Client: The target is protein-N(Pi)-phosphohistidine--sugar phosphotransferase from Bacillota, possibly just one domain of it: MAKRVRIIVACGSGVATSTLASQDVISVAEEYGVDYTLNKCSMVQLPSMSQTADLVLTTNNYKGDLDTPHMSVMGFVTGIGKDKLRQTLGDKLVEIANS

The starting nanobody, numbered sequentially along its chain, is: QVQLQESGGGLVQAGGSLRLSCAASGRTSSINNYGWFRQAPGTEREFVAAIIAKIGRPYYADSVKGRFTISIDKAKNTVYLQMNSLKPEDTAVYYCAAFEKVIRRGEADYWGQGTQVTVSS

The predicted pose of the binder on its target:
Amino acid sequence: MAKRVRIIVACGSGVATSTLASQDVISVAEEYGVDYTLNKCSMVQLPSMSQTADLVLTTNNYKGDLDTPHMSVMGFVTGIGKDKLRQTLGDKLVEIANS
Amino acid sequence: QVQLQESGGGLVQAGGSLRLSCAASGRTSSINNYGWFRQAPGTEREFVAAIIAKIGRPYYADSVKGRFTISIDKAKNTVYLQMNSLKPEDTAVYYCAAFEKVIRRGEADYWGQGTQVTVSS
Repeated sequence: MAKRVRIIVACGSGVATSTLASQDVISVAEEYGVDYTLNKCSMVQLPSMSQTADLVLTTNNYKGDLDTPHMSVMGFVTGIGKDKLRQTLGDKLVEIANS
Repeated sequence: QVQLQESGGGLVQAGGSLRLSCAASGRTSSINNYGWFRQAPGTEREFVAAIIAKIGRPYYADSVKGRFTISIDKAKNTVYLQMNSLKPEDTAVYYCAAFEKVIRRGEADYWGQGTQVTVSS
């Protein structure tokens, strides 16, 4: 069994935005066959919450420094570049699951 | 349970090509991805290539990128490894592997019996 990837989705606004992004993240994890857990947090909580995660996904263009790997999934919210974002995220999930 | 049968191995000159096949049978709907691993005498089994069965997304070891291509024919439940520009260092027993979850190094749920590939100089 591959490693279960602990994912945090960090949102700066609205429940609907985080829910939409999370649905796409789950879809990618399932499509790529990656075992995962998913938790949501606010941007304020992110520095502390990220320490318990394997991957942080932000629904904005977060540019802060984290020790935990992170990337933006704003494309799931905006709908721009979703196909490429799905592949980038999928590859990252596979990489982490096999680390 | 899933059974894997490799074929296509043999002797080939350096610079040549071979195509390996892996036919999967049984409860293949549970398989997320397939892979090829290889083992030379006195070494550990090493990852060569893998493919996510559902979407056809391939992954390669650095040592084979640009020379080997993994593919899948979903209708036949058959995975292929096209090996081009073969080198003596590619000499090994090649194993087909199947994973119910994402690929783990050498920890497949199912293994084939292996097929010998010998690359002479």

Consultant: The structures and binding effects here are all computed estimates that experiments would have to confirm.

Client: The first round is Y59N, in the binder's CDR2. Y59 hydrogen-bonds to the target's D91 and rests against D91 and V94. Going by the predictions, would you keep the variant or drop it?

Consultant: Drop it; predicted binding suffers badly, and no reliable pose emerges. Asparagine can hydrogen-bond, but it probably lacks the reach and broad surface that let tyrosine serve both residues on this helix.

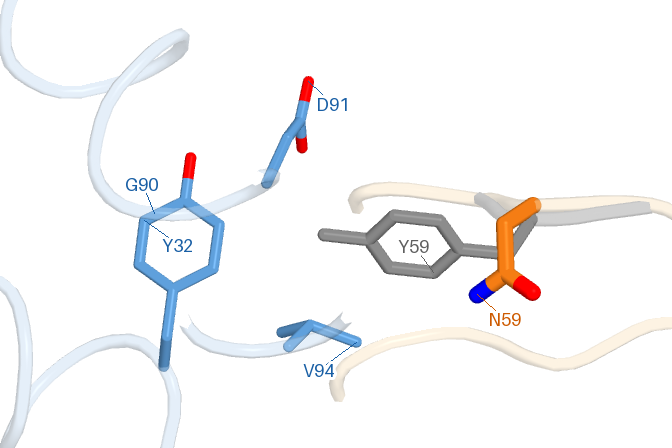
Y59N overlaid on the earlier pose near target D91 and V94, with the old side chain gray, the new one orange and target residues blue. Only one of the repeated predictions is pictured each time, with dashes for its possible hydrogen bonds; a bond that most other predictions lack is treated as absent in the text.

Client: Next is N32S/R57L. The binder's N32, in CDR1, grazes target E31, Y32 and G33. R57, in CDR2, lies against target Q87 and forms a salt bridge with D91. What is the expected affinity change?

Consultant: A large decrease, with no dependable pose. Leucine cannot form a salt bridge, which makes R57L the likelier cause, but the two replacements aren't separated.

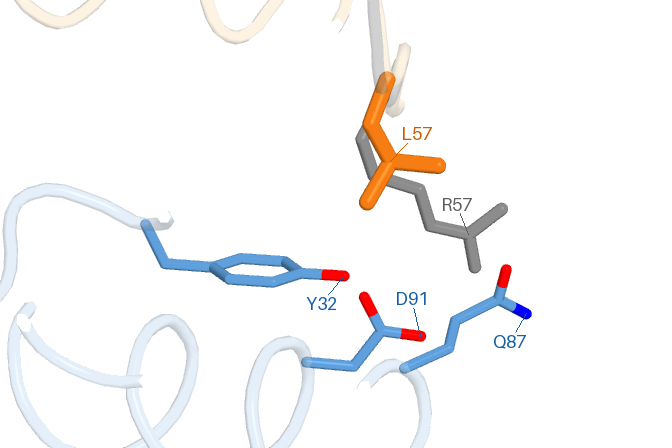
R57L overlaid on the earlier pose near target Y32, Q87 and D91.

Client: In CDR3, I103 makes a backbone hydrogen bond to the target's N98. If we introduced I103K, should we expect the binder to improve?

Consultant: No, expect a steep decline, and the binder's placement becomes uncertain. Lysine has the same backbone, so that bond doesn't explain it. A charge may be unwelcome here, in a loop that already carries several positive residues.

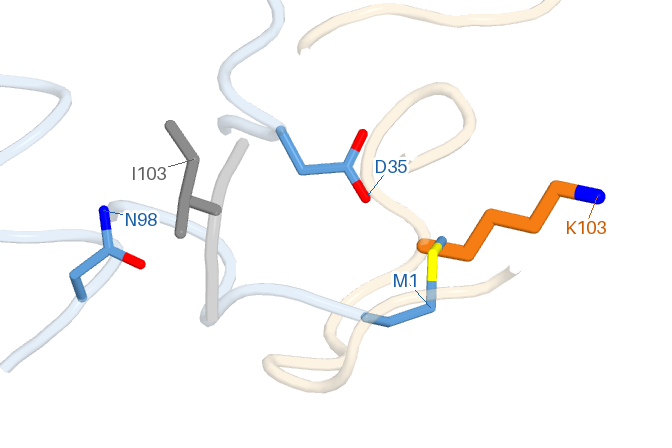
I103K overlaid on the earlier pose near target M1, D35 and N98.

Client: R104, also in CDR3, touches M1 and A2 at the start of the target chain. True or false: R104L strengthens predicted binding.

Consultant: True, predicted binding improves, and R104L enters the working design. L104 settles against target V94 and N98, taking over the backbone hydrogen bond to N98 from I103, while R57 gains contact with target Y32. Leucine plausibly suits the greasy surface of V94 better than a charged arginine would.

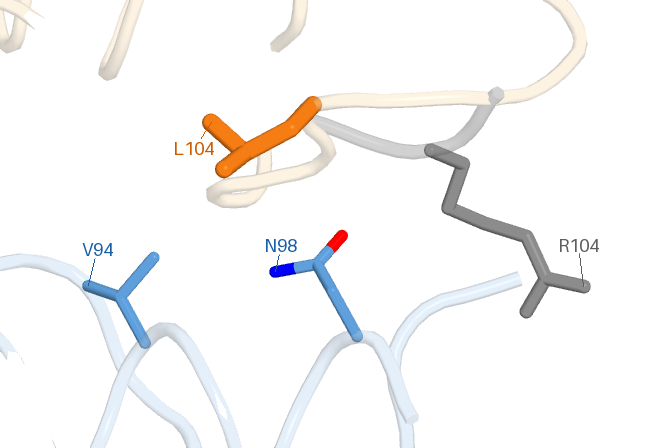
R104L near target V94 and N98, with the old binder overlaid on the new pose.

Client: I103 now touches the target's A2. Can you tell me whether I103L is predicted to lose or gain affinity relative to the working design?

Consultant: It gains predicted affinity, so I103L is carried forward with R104L. L103 reaches both M1 and A2 of the target. Leucine branches farther from the backbone than isoleucine does, which may let the same hydrophobic bulk fit more comfortably.

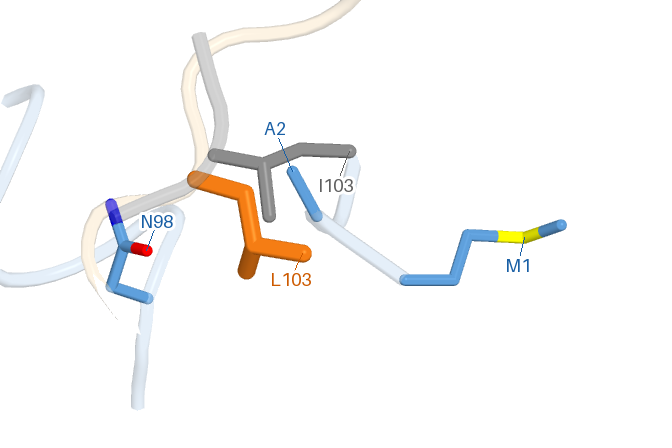
I103L near target M1, A2 and N98.

Client: The binder's N32 brushes target Y32 and G33, and I55, in CDR2, sits against target E31 and Y32. Is N32H/I55L predicted to be harmful or helpful to the complex?

Consultant: Harmful, by the prediction, so both are left out. H32 hydrogen-bonds to the backbone of target E31, and L55 keeps the old contacts, but the pose shifts. L103 gains contact with target V94 and a backbone bond to G33. Meanwhile K101 loses its salt bridge to target D35, V102 leaves V34, and R57 leaves Y32. Those losses may outweigh the gains, though neither replacement can be blamed alone.

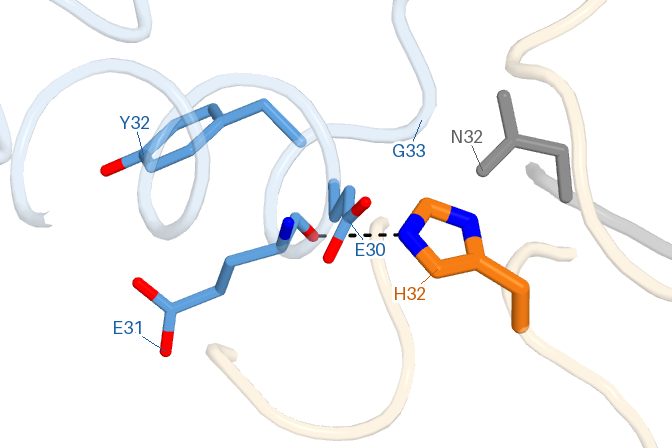
N32H near target E31, Y32 and G33.

Client: Now Y59W/L103I. Y59 hydrogen-bonds to target D91 and leans on V94, while L103 touches target M1 and A2. Would the predictions have you keep this pair or drop it?

Consultant: Drop it; predicted binding suffers greatly, and no pose can be trusted. L103I undoes an earlier gain, and tryptophan is bulkier than tyrosine and lacks its hydroxyl. Either or both could be responsible.

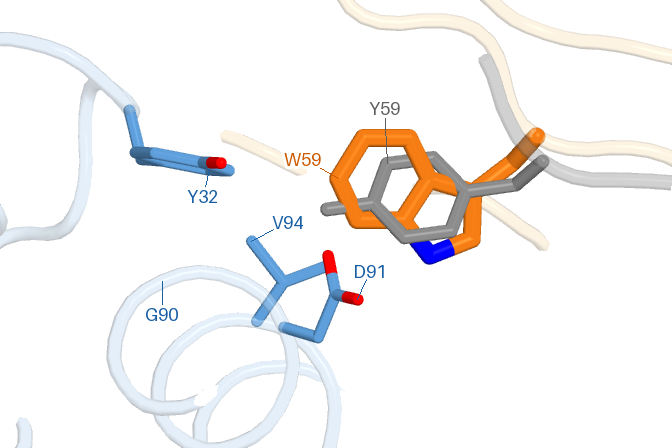
Y59W near target Y32, G90, D91 and V94.

Client: Y59N comes up again, now with leucines at 103 and 104. Y59 still contacts target D91 and V94 and hydrogen-bonds to D91. What affinity change is expected?

Consultant: A large decrease, again without a credible pose. The altered CDR3 apparently cannot compensate for losing the tyrosine's ring and hydroxyl.

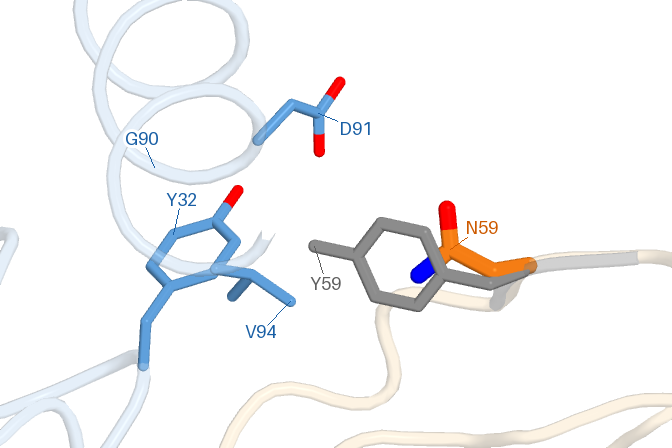
Y59N overlaid on the earlier pose near target G90, D91 and V94.

Client: R57 currently touches target Y32 and Q87 and pairs its charge with D91. If we introduced R57G, should we expect an improvement?

Consultant: No, expect a sharp decline, with no well-defined complex. Glycine removes the whole side chain, presumably costing both the salt bridge and the packing, and it may also loosen CDR2.

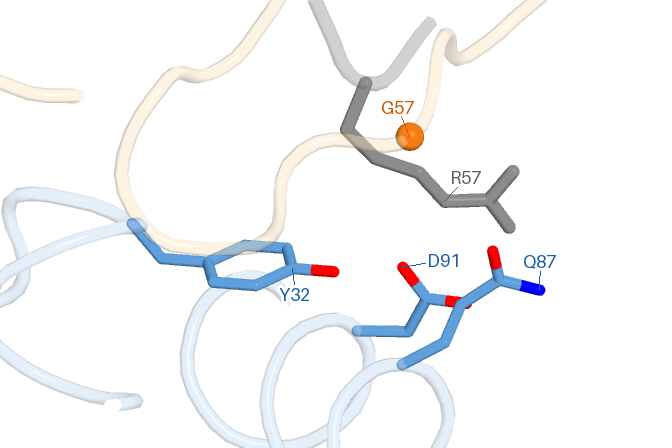
R57G overlaid on the earlier pose near target Y32, Q87 and D91.

Client: A53, in CDR2, has no lasting contact with the target, and L103 lies against target M1 and A2. True or false: A53W/L103F strengthens binding in the prediction.

Consultant: True, modelled binding improves, and both join the working design. W53 makes no lasting contact either. F103 rests on target V94 and makes the backbone bond to N98, while L104 gives up both and touches M1. K101 gains packing against target D35, V102 gains a backbone bond to G33, and R57 loses contact with Y32. The phenyl ring may cover V94 well, but an indirect contribution from W53 can't be excluded.

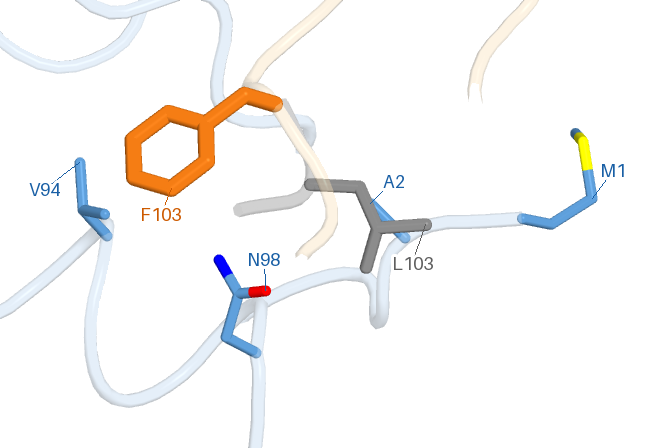
L103F near target M1, A2, V94 and N98.

Client: R57 still touches target Q87 and forms its salt bridge with D91. Does R57K lose or gain predicted affinity against the working design?

Consultant: It loses a great deal of predicted affinity, so arginine stays. K57 retains the salt bridge but no longer rests on Q87. Y59 also loses its packing against target D91, and F103 comes off V94. Charge alone seems insufficient; arginine's longer reach and flat tip may help seat its neighbours.

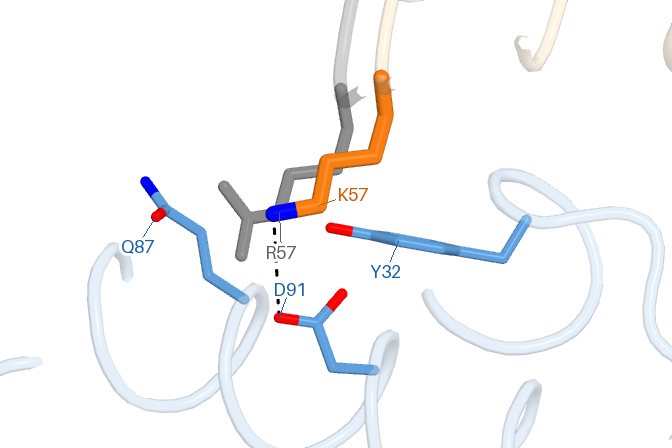
R57K near target Y32, Q87 and D91.

Client: F103 covers target V94 and bonds through its backbone to N98. Is F103I expected to harm or help the complex?

Consultant: It is expected to harm it severely, so F103 remains. I103 turns to target M1 and A2, and L104 moves from those to V94 and N98. R57 regains target Y32, but E107 in CDR3 loses its hydrogen bond to the backbone of M1.

Both leucine and phenylalanine have now beaten isoleucine in single replacements, suggesting that position 103 prefers a hydrophobic side chain that doesn't branch right beside the backbone.

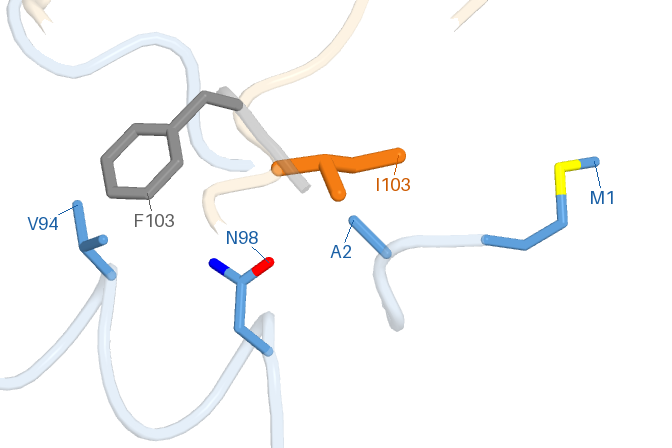
F103I near target M1, A2, V94 and N98.

Client: The binder's N33, in CDR1, only skims the target's Y32. On the predictions, would you keep N33A or drop it?

Consultant: Keep it; predicted binding improves, and it goes into the working design. A33 has no persistent target contact, so the contacts don't explain the gain. Removing a polar group with no clear partner might help the loops settle.

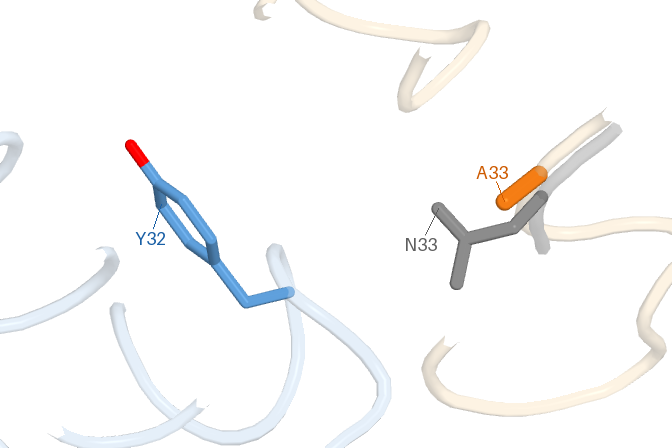
N33A near target Y32.

Client: I55 lies against the target's E31 and Y32. What is the expected affinity change for I55H?

Consultant: A large decrease, so I55 stays. H55 keeps contact with target Y32 but loses E31, which the binder's K54 now touches. A flat, polar ring probably fits this end of the helix less well than isoleucine's compact hydrocarbon.

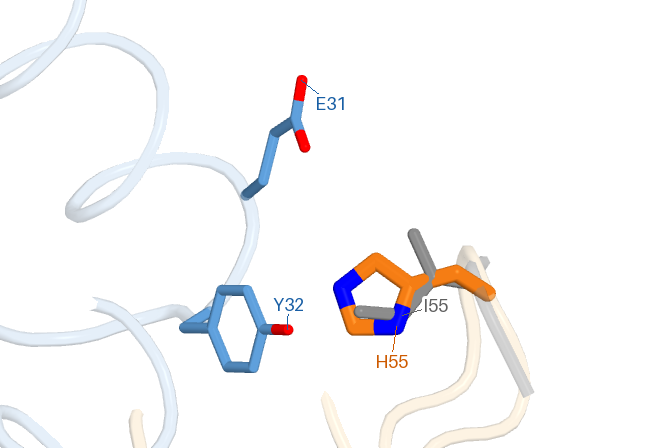
I55H near target E31 and Y32.

Client: R105, in CDR3, rests against the target's N98 and hydrogen-bonds to it through the backbone. If we introduced R105M, should we expect better binding?

Consultant: No, expect a major decline; R105 is retained. M105 preserves both interactions with N98, but E107 loses its bond to the backbone of target M1. Arginine may help organize this stretch of CDR3, though the contacts give little explanation for so large an effect.

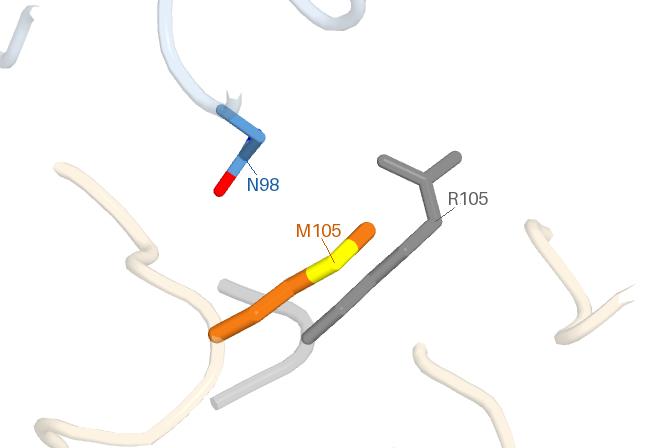
R105M near target N98.

Client: R57G returns, this time with A33, W53 and F103 in place. R57 contacts target Q87 and forms the salt bridge with D91. True or false: R57G strengthens modelled binding.

Consultant: False; modelled binding gets much weaker, and no convincing pose is found. The gains elsewhere don't appear to lessen the dependence on this arginine.

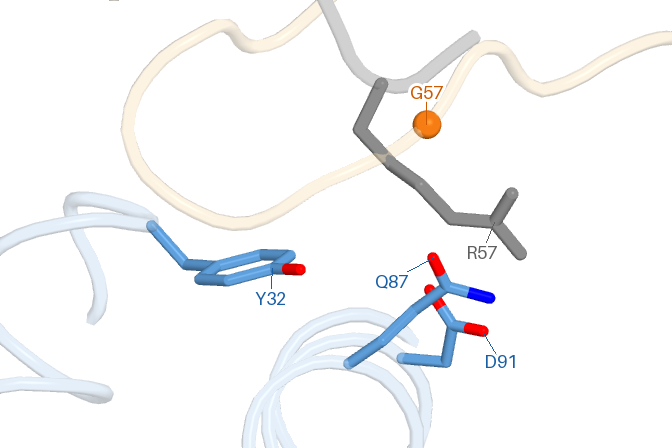
R57G overlaid on the earlier pose near target Y32, Q87 and D91.

Client: Which design is best overall?

Consultant: The one carrying N33A/A53W/I103F/R104L. It is predicted to bind far better than the start, and its interface is modelled with confidence. Its sequence is: QVQLQESGGGLVQAGGSLRLSCAASGRTSSINAYGWFRQAPGTEREFVAAIIWKIGRPYYADSVKGRFTISIDKAKNTVYLQMNSLKPEDTAVYYCAAFEKVFLRGEADYWGQGTQVTVSS

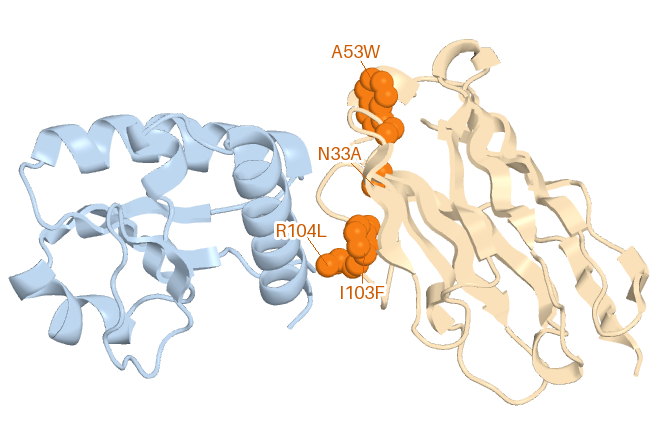
The whole final complex, with the target pale blue, the binder pale orange and side chains that differ from the start as orange spheres.

Client: So what does this target want from a binder?

Consultant: Around the target's Q87, D91 and V94, the predictions favor arginine at binder position 57 for packing and a salt bridge, and tyrosine at 59 for a ring and a hydrogen bond. At target E31 and Y32, they favor hydrophobic cover from I52 and I55, with the binder's N32 bonding to the E31 backbone.

In CDR3, K101 pairs with target D35, and V102 bonds to the G33 backbone while touching V34 and V94, though neither position was varied. The predictions favor hydrophobic side chains next, with F103 on target V94 and L104 against M1 and A2. F103 and R105 bond through their backbones to target N98, and E107 bonds to the M1 backbone. Alanine is favored at binder position 33, while W53's own contribution is unresolved.

They argue against shortening R57 or Y59, histidine at 55, lysine or isoleucine at 103, and methionine at 105. Even replacements that preserve a salt bridge or hydrogen bond can be predicted to bind far more weakly.